How does a nanobody grip a surface where oily side chains lie beside polar and acidic ones? Covering oily surface is generally rewarded, while burying a polar group without a partner carries a cost. The target here, an alpha/beta hydrolase, poses this problem. All structures and binding effects below are computed by a model, not measured.

Target: MDVILVPGFWLDGSSWSDVTPPLVDAGHTVHTPTLRGLESTDADRRQIGLADHVQQIIELVDALDGPIVLVGHSGGGAVVHSVADRRPTRIRRVVYVDSGPQPDGVPVNSSLAGDETGVPLPPWSEFDETDLRDLTDDQLQRFREHAVPTPWGAANDGPRLVDDRRFDVPITIVGTTFTRAEMEQAIAAGVPYFAEVPRIRDVTVVELPTGHWPQFTRPVELGRILVDELAR

Starting nanobody: EVQLVESGGGLVQAGGSLRLFCAASGFKPIVFYDAWLRQAPGKRREWVALIARTGTDFYADSVKDRFTISRDNAKNTVSLQMNSLKPEDTAIYFCARNTRFPKLLWGQGTQVTVSS

Predicted complex (target, then binder):
Amino acid sequence: MDVILVPGFWLDGSSWSDVTPPLVDAGHTVHTPTLRGLESTDADRRQIGLADHVQQIIELVDALDGPIVLVGHSGGGAVVHSVADRRPTRIRRVVYVDSGPQPDGVPVNSSLAGDETGVPLPPWSEFDETDLRDLTDDQLQRFREHAVPTPWGAANDGPRLVDDRRFDVPITIVGTTFTRAEMEQAIAAGVPYFAEVPRIRDVTVVELPTGHWPQFTRPVELGRILVDELAR
Amino acid sequence: EVQLVESGGGLVQAGGSLRLFCAASGFKPIVFYDAWLRQAPGKRREWVALIARTGTDFYADSVKDRFTISRDNAKNTVSLQMNSLKPEDTAIYFCARNTRFPKLLWGQGTQVTVSS
Repeated sequence: MDVILVPGFWLDGSSWSDVTPPLVDAGHTVHTPTLRGLESTDADRRQIGLADHVQQIIELVDALDGPIVLVGHSGGGAVVHSVADRRPTRIRRVVYVDSGPQPDGVPVNSSLAGDETGVPLPPWSEFDETDLRDLTDDQLQRFREHAVPTPWGAANDGPRLVDDRRFDVPITIVGTTFTRAEMEQAIAAGVPYFAEVPRIRDVTVVELPTGHWPQFTRPVELGRILVDELAR
Repeated sequence: EVQLVESGGGLVQAGGSLRLFCAASGFKPIVFYDAWLRQAPGKRREWVALIARTGTDFYADSVKDRFTISRDNAKNTVSLQMNSLKPEDTAIYFCARNTRFPKLLWGQGTQVTVSS
């Protein structure tokens, strides 16, 4: 099966490199695209928005035959949810890695500092301690050395969702910084920012307790979870 | 240690006004939004008002045009001005903060009682 792994902010496709071996061993064709504007620190990202990232993944989907599984980490969740909105009959399942389906028109993350030249990786002191759980000092250093500013529009645009058939696409939410109970309590409160999940017909929640970047802290376990979810 | 502490609750007659305050401390700078929720007797906790970091605000239909949420970033406080109060507004009011999907953290709440 074709599986597309979409990274979150500041990361390129190589961030998945320790996650992909179990998927390849299970016989899947694994795609790890680098989102436009995240190719290097020198890339021009001034006019790139969320819609451009969505379109990039749509074009990859359209070039493939058969059903596709989308995997989105963090900010990549908004991208893959929007692709499922635009290609609902092509997508077998969407897996959100410490992420969830972004509601229509809601900016992905408008709290991050930046400007039209990009949203840089903040100092580690600005992240919640639960985000950084299980990252070693060496991993934090390597992360920062390879991090690329995210395009401003990728963080500050909201998705444009048009096809209610997106709710027929099965999803898996892999919670690393949160539990099933925490997610259920937040959804039950009815806040607009969590409104997509209750409308989705088939939702699976898998817990993998660690920090916000399981591709670095629990890569083997994440890869095995992905194999299991692709087999559903 | 993150904390949200609500204050300003009390007893008020129908048609009256009340202002709730929420003091936030210990949070990191990355915050998506602040909100007020309420839990009436025998009911589940429900969203009332929300303010994004950009200042955009949203209201539940039941309180629209009567309640106003605001934020003072310098004091790290959030407030809820409640006008034209009705007996059905009687509830424990909780301040809440979202730091990322799906994390919604809230305090212990403050009681608002609206007498007819």

Numbering is sequential along each chain, with no antibody scheme. Replaced residues are the binder's, and those they touch are the target's. Each design is built on and compared with the current lead, initially the starting nanobody, and is discarded unless it takes over.

Problem. Phe32 lies against Asn109, Phe101 against Ser99, Gly100, Met183, Phe194 and Val197, and Leu104 against Ala186 and Phe194. How is binding affected by Phe32 to His, Phe101 to Asn and Leu104 to Ile?

Solution. Negatively, the model predicts. His32 and Asn101 only graze the target, and Ile104 keeps just Phe194. Lost nonpolar contact is a likely cause, though no single replacement can be blamed.

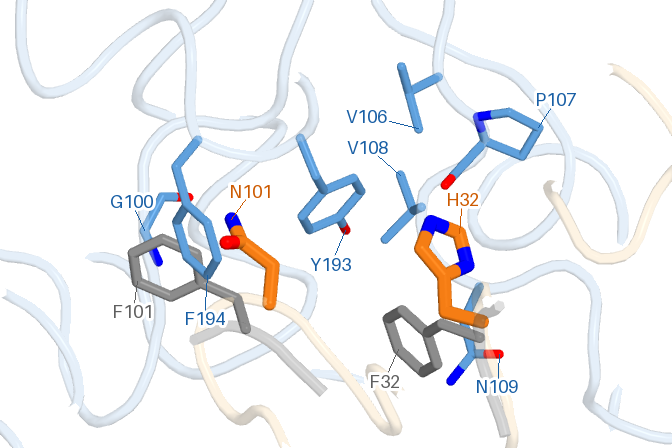
Phe101 to Asn and Phe32 to His near the target's Asn109 and Phe194, with old side chains gray, new ones orange and target residues blue. Dashes in these pictures mark polar contacts in a single prediction; the text follows the consensus of the predictions, so the two can differ.

Problem. Pro29 rests on Glu126, and Thr54 brushes Ser110. State whether Pro29 to Val with Thr54 to Leu is favourable or unfavourable for binding.

Solution. Unfavourable, as modelled. Neither new residue makes firm contact, and the binder's Lys28 loses its hydrogen bond to the target's Ser125 backbone, perhaps because CDR1 shifts.

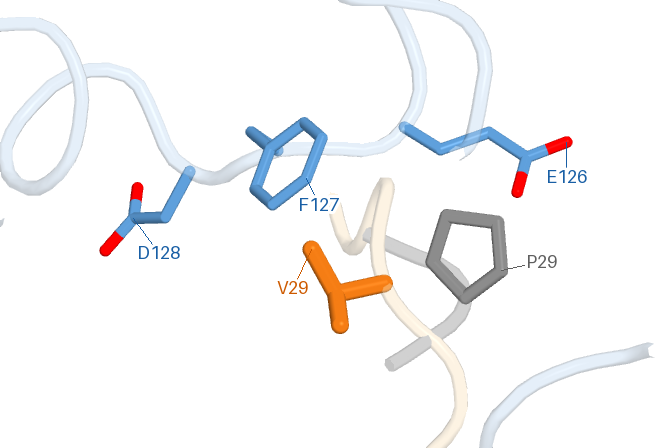
Pro29 to Val beside the target's Glu126, Phe127 and Asp128.

Problem. Lys103, in CDR3, hydrogen-bonds to Thr130 and lies against Thr177. Does Lys103 to Leu reduce affinity?

Solution. Yes, predicted affinity falls. Leucine only skims Glu182, and the binder's Arg100 loses its salt bridge to the target's Asp98. This polar edge probably suits lysine's flexible, charged tip.

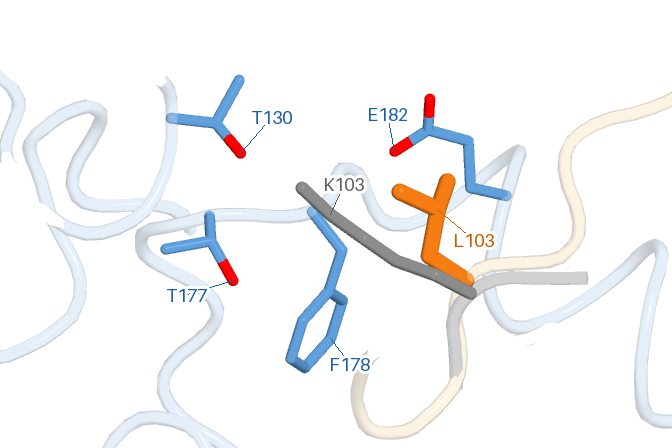
Lys103 to Leu near the target's Thr130, Thr177 and Glu182.

Problem. Ile30 touches Leu112 and Phe127, and Leu50 touches Pro192 and Tyr193. Arg100 forms salt bridges with Asp98 and Asp131 and contacts Thr177 and His212. How is binding affected by Ile30 to Gly, Leu50 to Val and Arg100 to Ser?

Solution. Predicted binding suffers greatly. Gly30 makes only a backbone hydrogen bond to Ser111, Val50 scarcely reaches the target, and Ser100 has no lasting contact. Lost packing and lost charge pairing probably both matter.

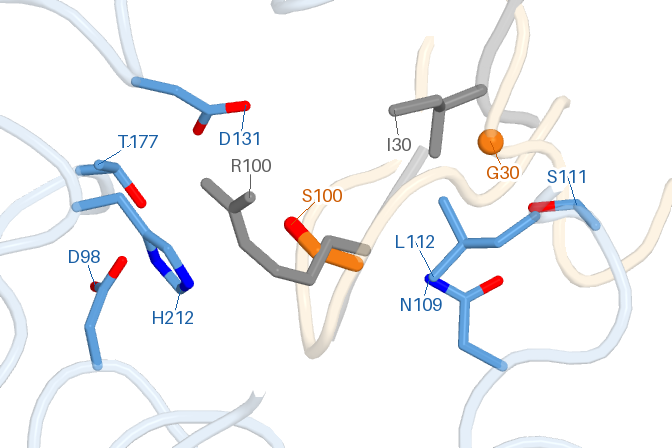
Ile30 to Gly and Arg100 to Ser, with the target's Leu112, Asp98 and Asp131.

Problem. Tyr33, in CDR1, leans on Tyr193. Is Tyr33 to Phe favourable or unfavourable?

Solution. Favourable in the model, and this becomes the current lead. Phe33 contacts Val191 and Phe194 as well as Tyr193. Without its hydroxyl, the ring probably settles more easily into this oily patch.

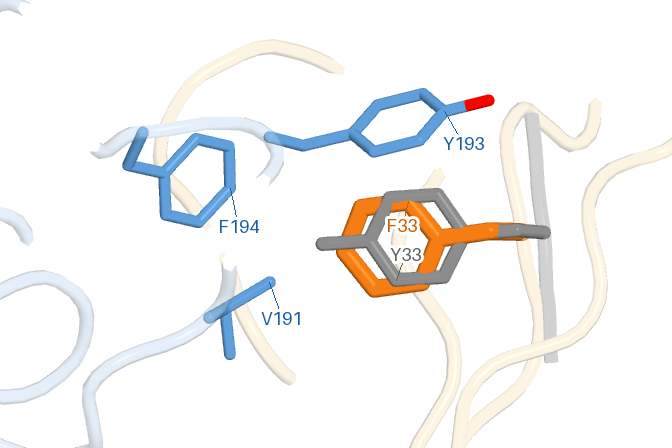
Tyr33 to Phe beside the target's Val191, Tyr193 and Phe194.

Problem. Thr99 grazes Asp128, Phe101 meets Ser99, Gly100, Phe194 and Val197, and Pro102 meets Phe178 and Met183. Do Thr99 to Arg, Phe101 to Thr and Pro102 to Thr reduce affinity?

Solution. Yes, a reduction is predicted. Arg99 gains a salt bridge to Asp128 and Thr102 touches Met183, Ile187 and Phe194, but Thr101 shifts to Asp98 and Phe178. The gains may not repay the vacated ring pocket.

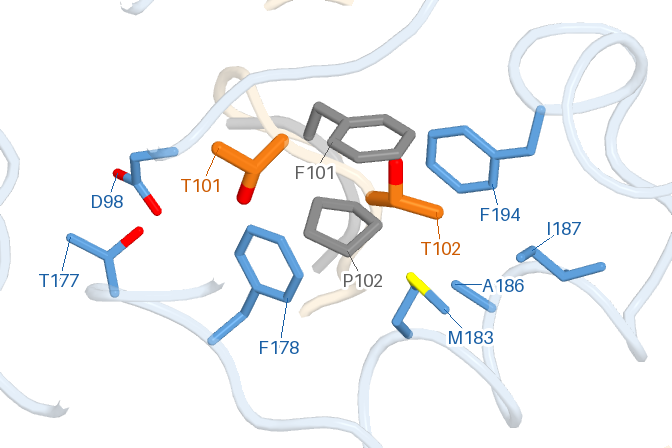
Phe101 to Thr and Pro102 to Thr near the target's Phe178, Met183 and Phe194.

Problem. Leu50 covers Pro192 and Tyr193, Asn98 touches Phe194, and Phe101 sits in its pocket. How is binding affected by Leu50 to Ile, Asn98 to Lys and Phe101 to Leu?

Solution. Very negatively, by prediction. The model cannot place this binder with confidence, so contacts offer no explanation.

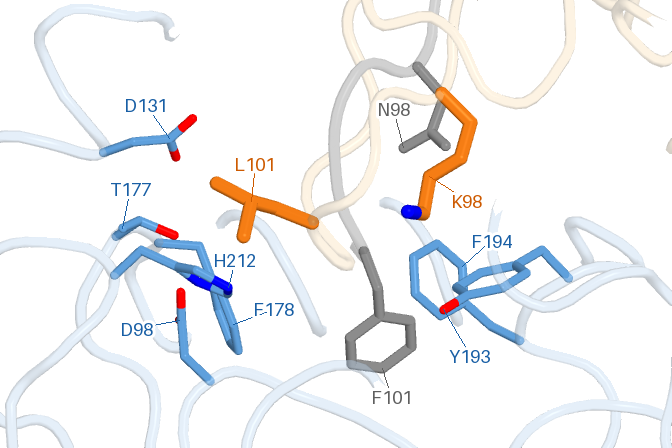
Phe101 to Leu and Asn98 to Lys near the target's Phe178, Tyr193 and Phe194.

Problem. Phe33 contacts Val191, Tyr193 and Phe194. State whether Phe33 to Ile is favourable or unfavourable.

Solution. Strongly unfavourable, as computed. Ile33 retains only Tyr193. Being oily seems insufficient here, as the patch appears to need a ring's breadth.

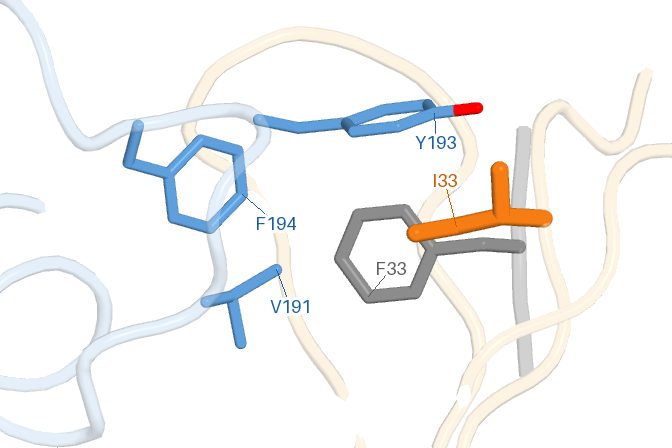
Phe33 to Ile beside the target's Val191, Tyr193 and Phe194.

Problem. Phe32 lies against Asn109, and Ala52, in CDR2, just reaches Tyr193. Do Phe32 to Arg and Ala52 to Asp reduce affinity?

Solution. No, predicted affinity rises, and both enter the current lead. Arg32 hydrogen-bonds to the Val108 backbone, and Asp52 lies against Tyr193 and hydrogen-bonds to it. These polar partners plausibly explain the gain, though the credit cannot be divided.

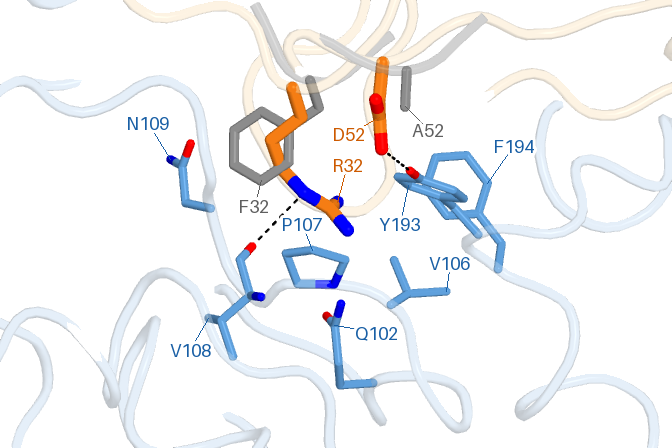
Phe32 to Arg and Ala52 to Asp, with the target's Val108, Asn109 and Tyr193.

Problem. Thr54 brushes Ser110. How is binding affected by Thr54 to Asn?

Solution. Hardly at all in the model, so the current lead stands. Asn54 only skims Pro107 and Ser110, which suggests that little rides on this exchange of small polar residues.

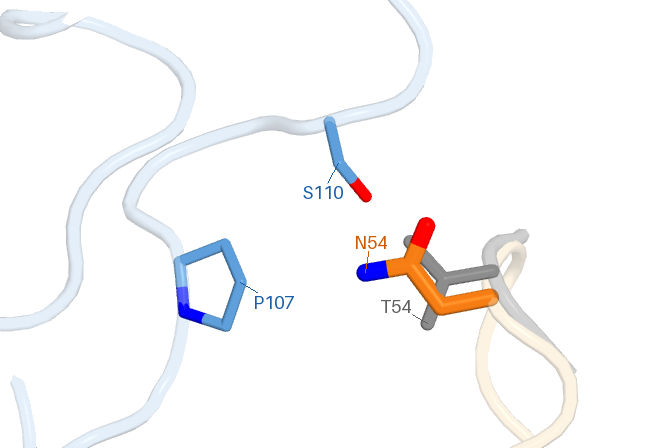
Thr54 to Asn near the target's Pro107 and Ser110.

Problem. Arg32 and Lys103 hydrogen-bond to the backbones of Val108 and Thr177 respectively, and Thr54 brushes Ser110. Are Arg32 to Lys, Thr54 to Tyr and Lys103 to Trp together favourable or unfavourable?

Solution. Markedly unfavourable, the model predicts. Tyr54 touches Ser110 and hydrogen-bonds to Asn156, but Lys32 merely rests on Asn109 and Trp103 finds no stable partner. The lost backbone bonds may outweigh the gain.

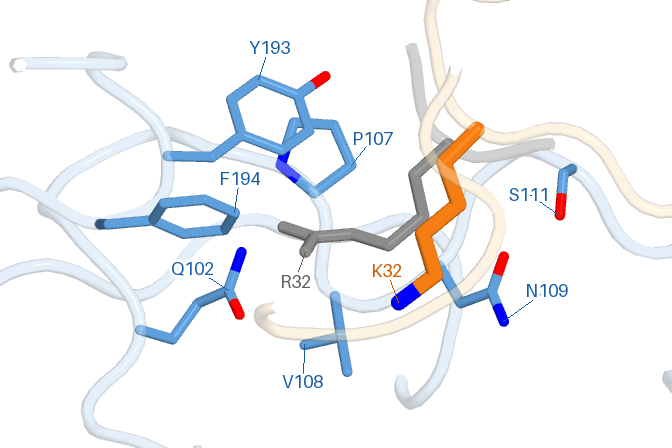
Arg32 to Lys near the target's Val108, Asn109 and Ser111.

Problem. Ile30 contacts Leu112, Pro122, Glu126 and Phe127, Val31 hydrogen-bonds through its backbone to Ser111, and Pro102 touches Phe178 and Met183. Do Ile30 to Val, Val31 to Phe and Pro102 to Val reduce affinity?

Solution. No, they are predicted to raise it, and all join the current lead. Val30 keeps its neighbours and adds a backbone-to-backbone hydrogen bond with Glu126. Val102 extends its contacts to Ala186 and Phe194, while Phe31 hardly meets the target. A closer fit at 30 or 102 is plausible, but neither is tested alone.

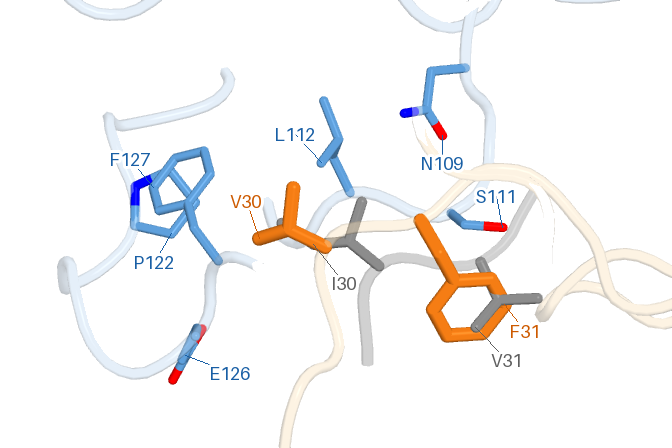
Ile30 to Val and Val31 to Phe near the target's Ser111, Leu112 and Glu126.

Problem. Phe33 spans Val191, Tyr193 and Phe194. How is binding affected by Phe33 to Thr?

Solution. Very negatively, as modelled, and no reliable bound structure emerges. Threonine is presumably too small for the patch and, like isoleucine, lacks a ring.

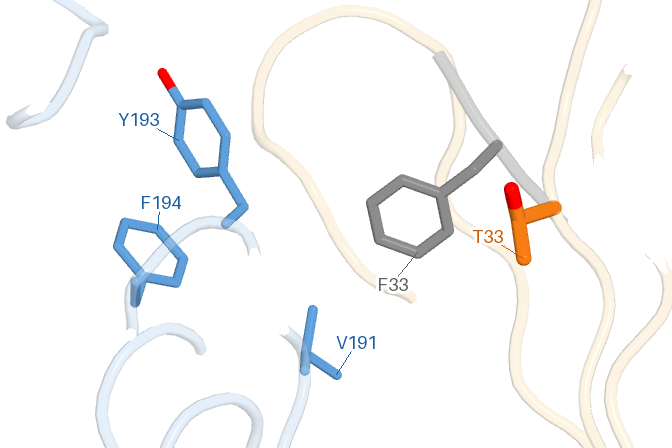
Phe33 to Thr beside the target's Val191, Tyr193 and Phe194.

Problem. Val30 holds the contacts just described, Phe101 nestles among residues including Ile173, Phe178, Phe194 and Val197, and Lys103 now pairs with Glu182 while bonding to the Thr177 backbone. State whether Val30 to Ile, Phe101 to Arg and Lys103 to Arg are together favourable or unfavourable.

Solution. Strongly unfavourable, by prediction. Arg101 turns to form salt bridges with Asp98 and Asp131. Arg103 keeps Glu182, but both it and Ile30 lose their bonds to the target's backbone. The new salt bridges apparently cannot offset these losses and the emptied pocket.

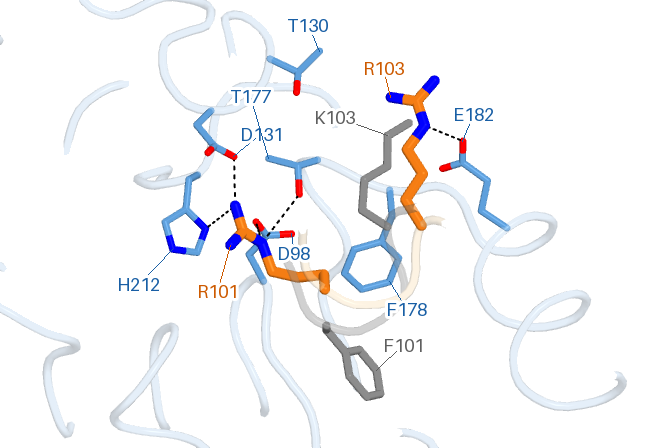
Phe101 to Arg and Lys103 to Arg near the target's Asp98, Asp131 and Glu182.

Problem. Leu50 covers Pro192 and Tyr193, and Leu105 grazes Asp128. Do Leu50 to Phe and Leu105 to Asp reduce affinity?

Solution. Yes, the predicted drop is large. Phe50 adds Val191, but the binder's Phe58 loses the target's Tyr193, and Asp105 sits close to Asp128. Crowding, repulsion between the acids, or both could be responsible.

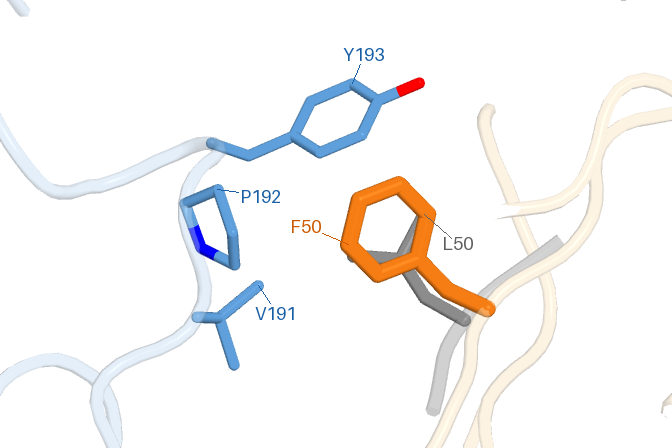
Leu50 to Phe beside the target's Val191, Pro192 and Tyr193.

Problem. Pro29 rests on Glu126. How is binding affected by Pro29 to Arg?

Solution. It isn't, really, in the model, so proline stays. Arg29 also rests on Glu126 and adds a backbone-to-backbone hydrogen bond, but no salt bridge. Proline's rigidity therefore seems dispensable.

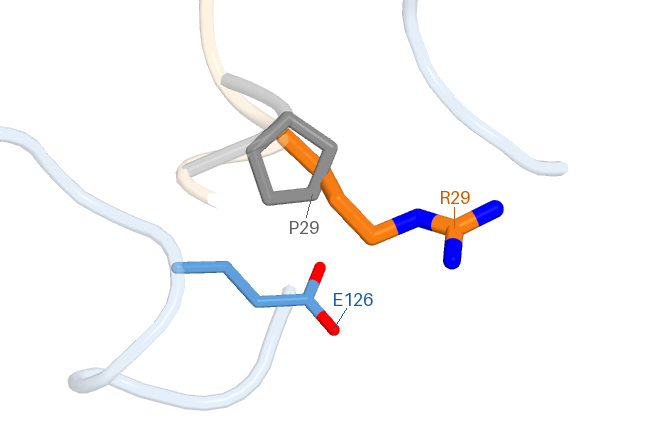
Pro29 to Arg beside the target's Glu126.

Problem. Val30 sits against Leu112, Pro122, Glu126 and Phe127, Arg53 touches and hydrogen-bonds to Ser111, and Phe101 fills its pocket. Are Val30 to Ala, Arg53 to Ala and Phe101 to Lys together favourable or unfavourable?

Solution. Highly unfavourable, as computed. Ala30 makes only glancing contact, Ala53 touches Ser111 without hydrogen bonds, and Lys101 turns to pair with Asp131. Again, a salt bridge seems poor compensation for such losses.

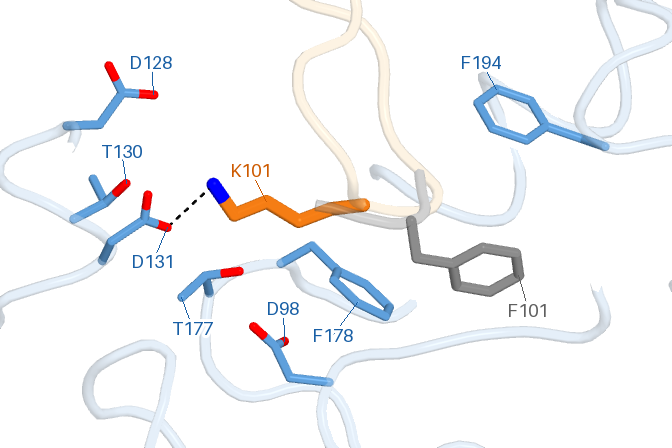
Phe101 to Lys near the target's Asp131, Phe178 and Phe194.

The best design carries Ile30 to Val, Val31 to Phe, Phe32 to Arg, Tyr33 to Phe, Ala52 to Asp and Pro102 to Val. Its interface is modelled with confidence, and it is predicted to bind far better than the starting nanobody.

Final nanobody: EVQLVESGGGLVQAGGSLRLFCAASGFKPVFRFDAWLRQAPGKRREWVALIDRTGTDFYADSVKDRFTISRDNAKNTVSLQMNSLKPEDTAIYFCARNTRFVKLLWGQGTQVTVSS

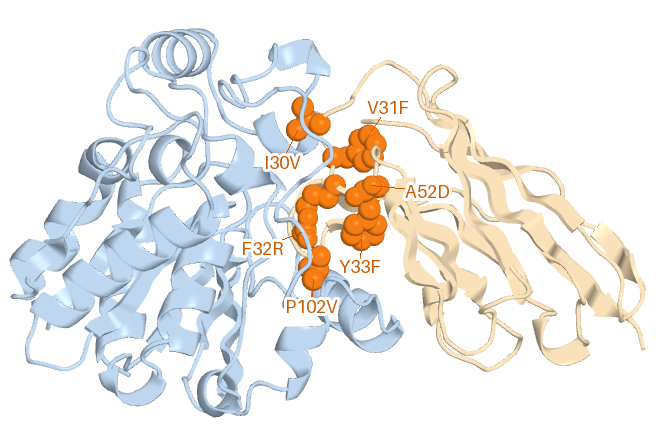
The whole final complex, with the target pale blue, the binder pale orange and side chains that differ from the start as orange spheres.

For this target, the predictions most clearly favour an aromatic ring at binder position 33, preferably phenylalanine, against the target's Val191, Tyr193 and Phe194. On evidence from combined replacements, they also favour Phe101 in its largely oily pocket, Leu50 over Pro192 and Tyr193, and valines at 30 and 102.

Around this core, the predictions favour polar binder residues with partners: Arg32 at the target's Val108 backbone, Asp52 near Tyr193 or Ser110, Arg100 at Asp131, and Lys103 at Thr177 and Glu182. The binder tolerates arginine at 29 and asparagine at 54. The modelled outcomes argue against losing the ring at 33 or putting leucine at 103 and, less directly, against trading the ring at 101 for a salt bridge or placing an acid beside the target's Asp128.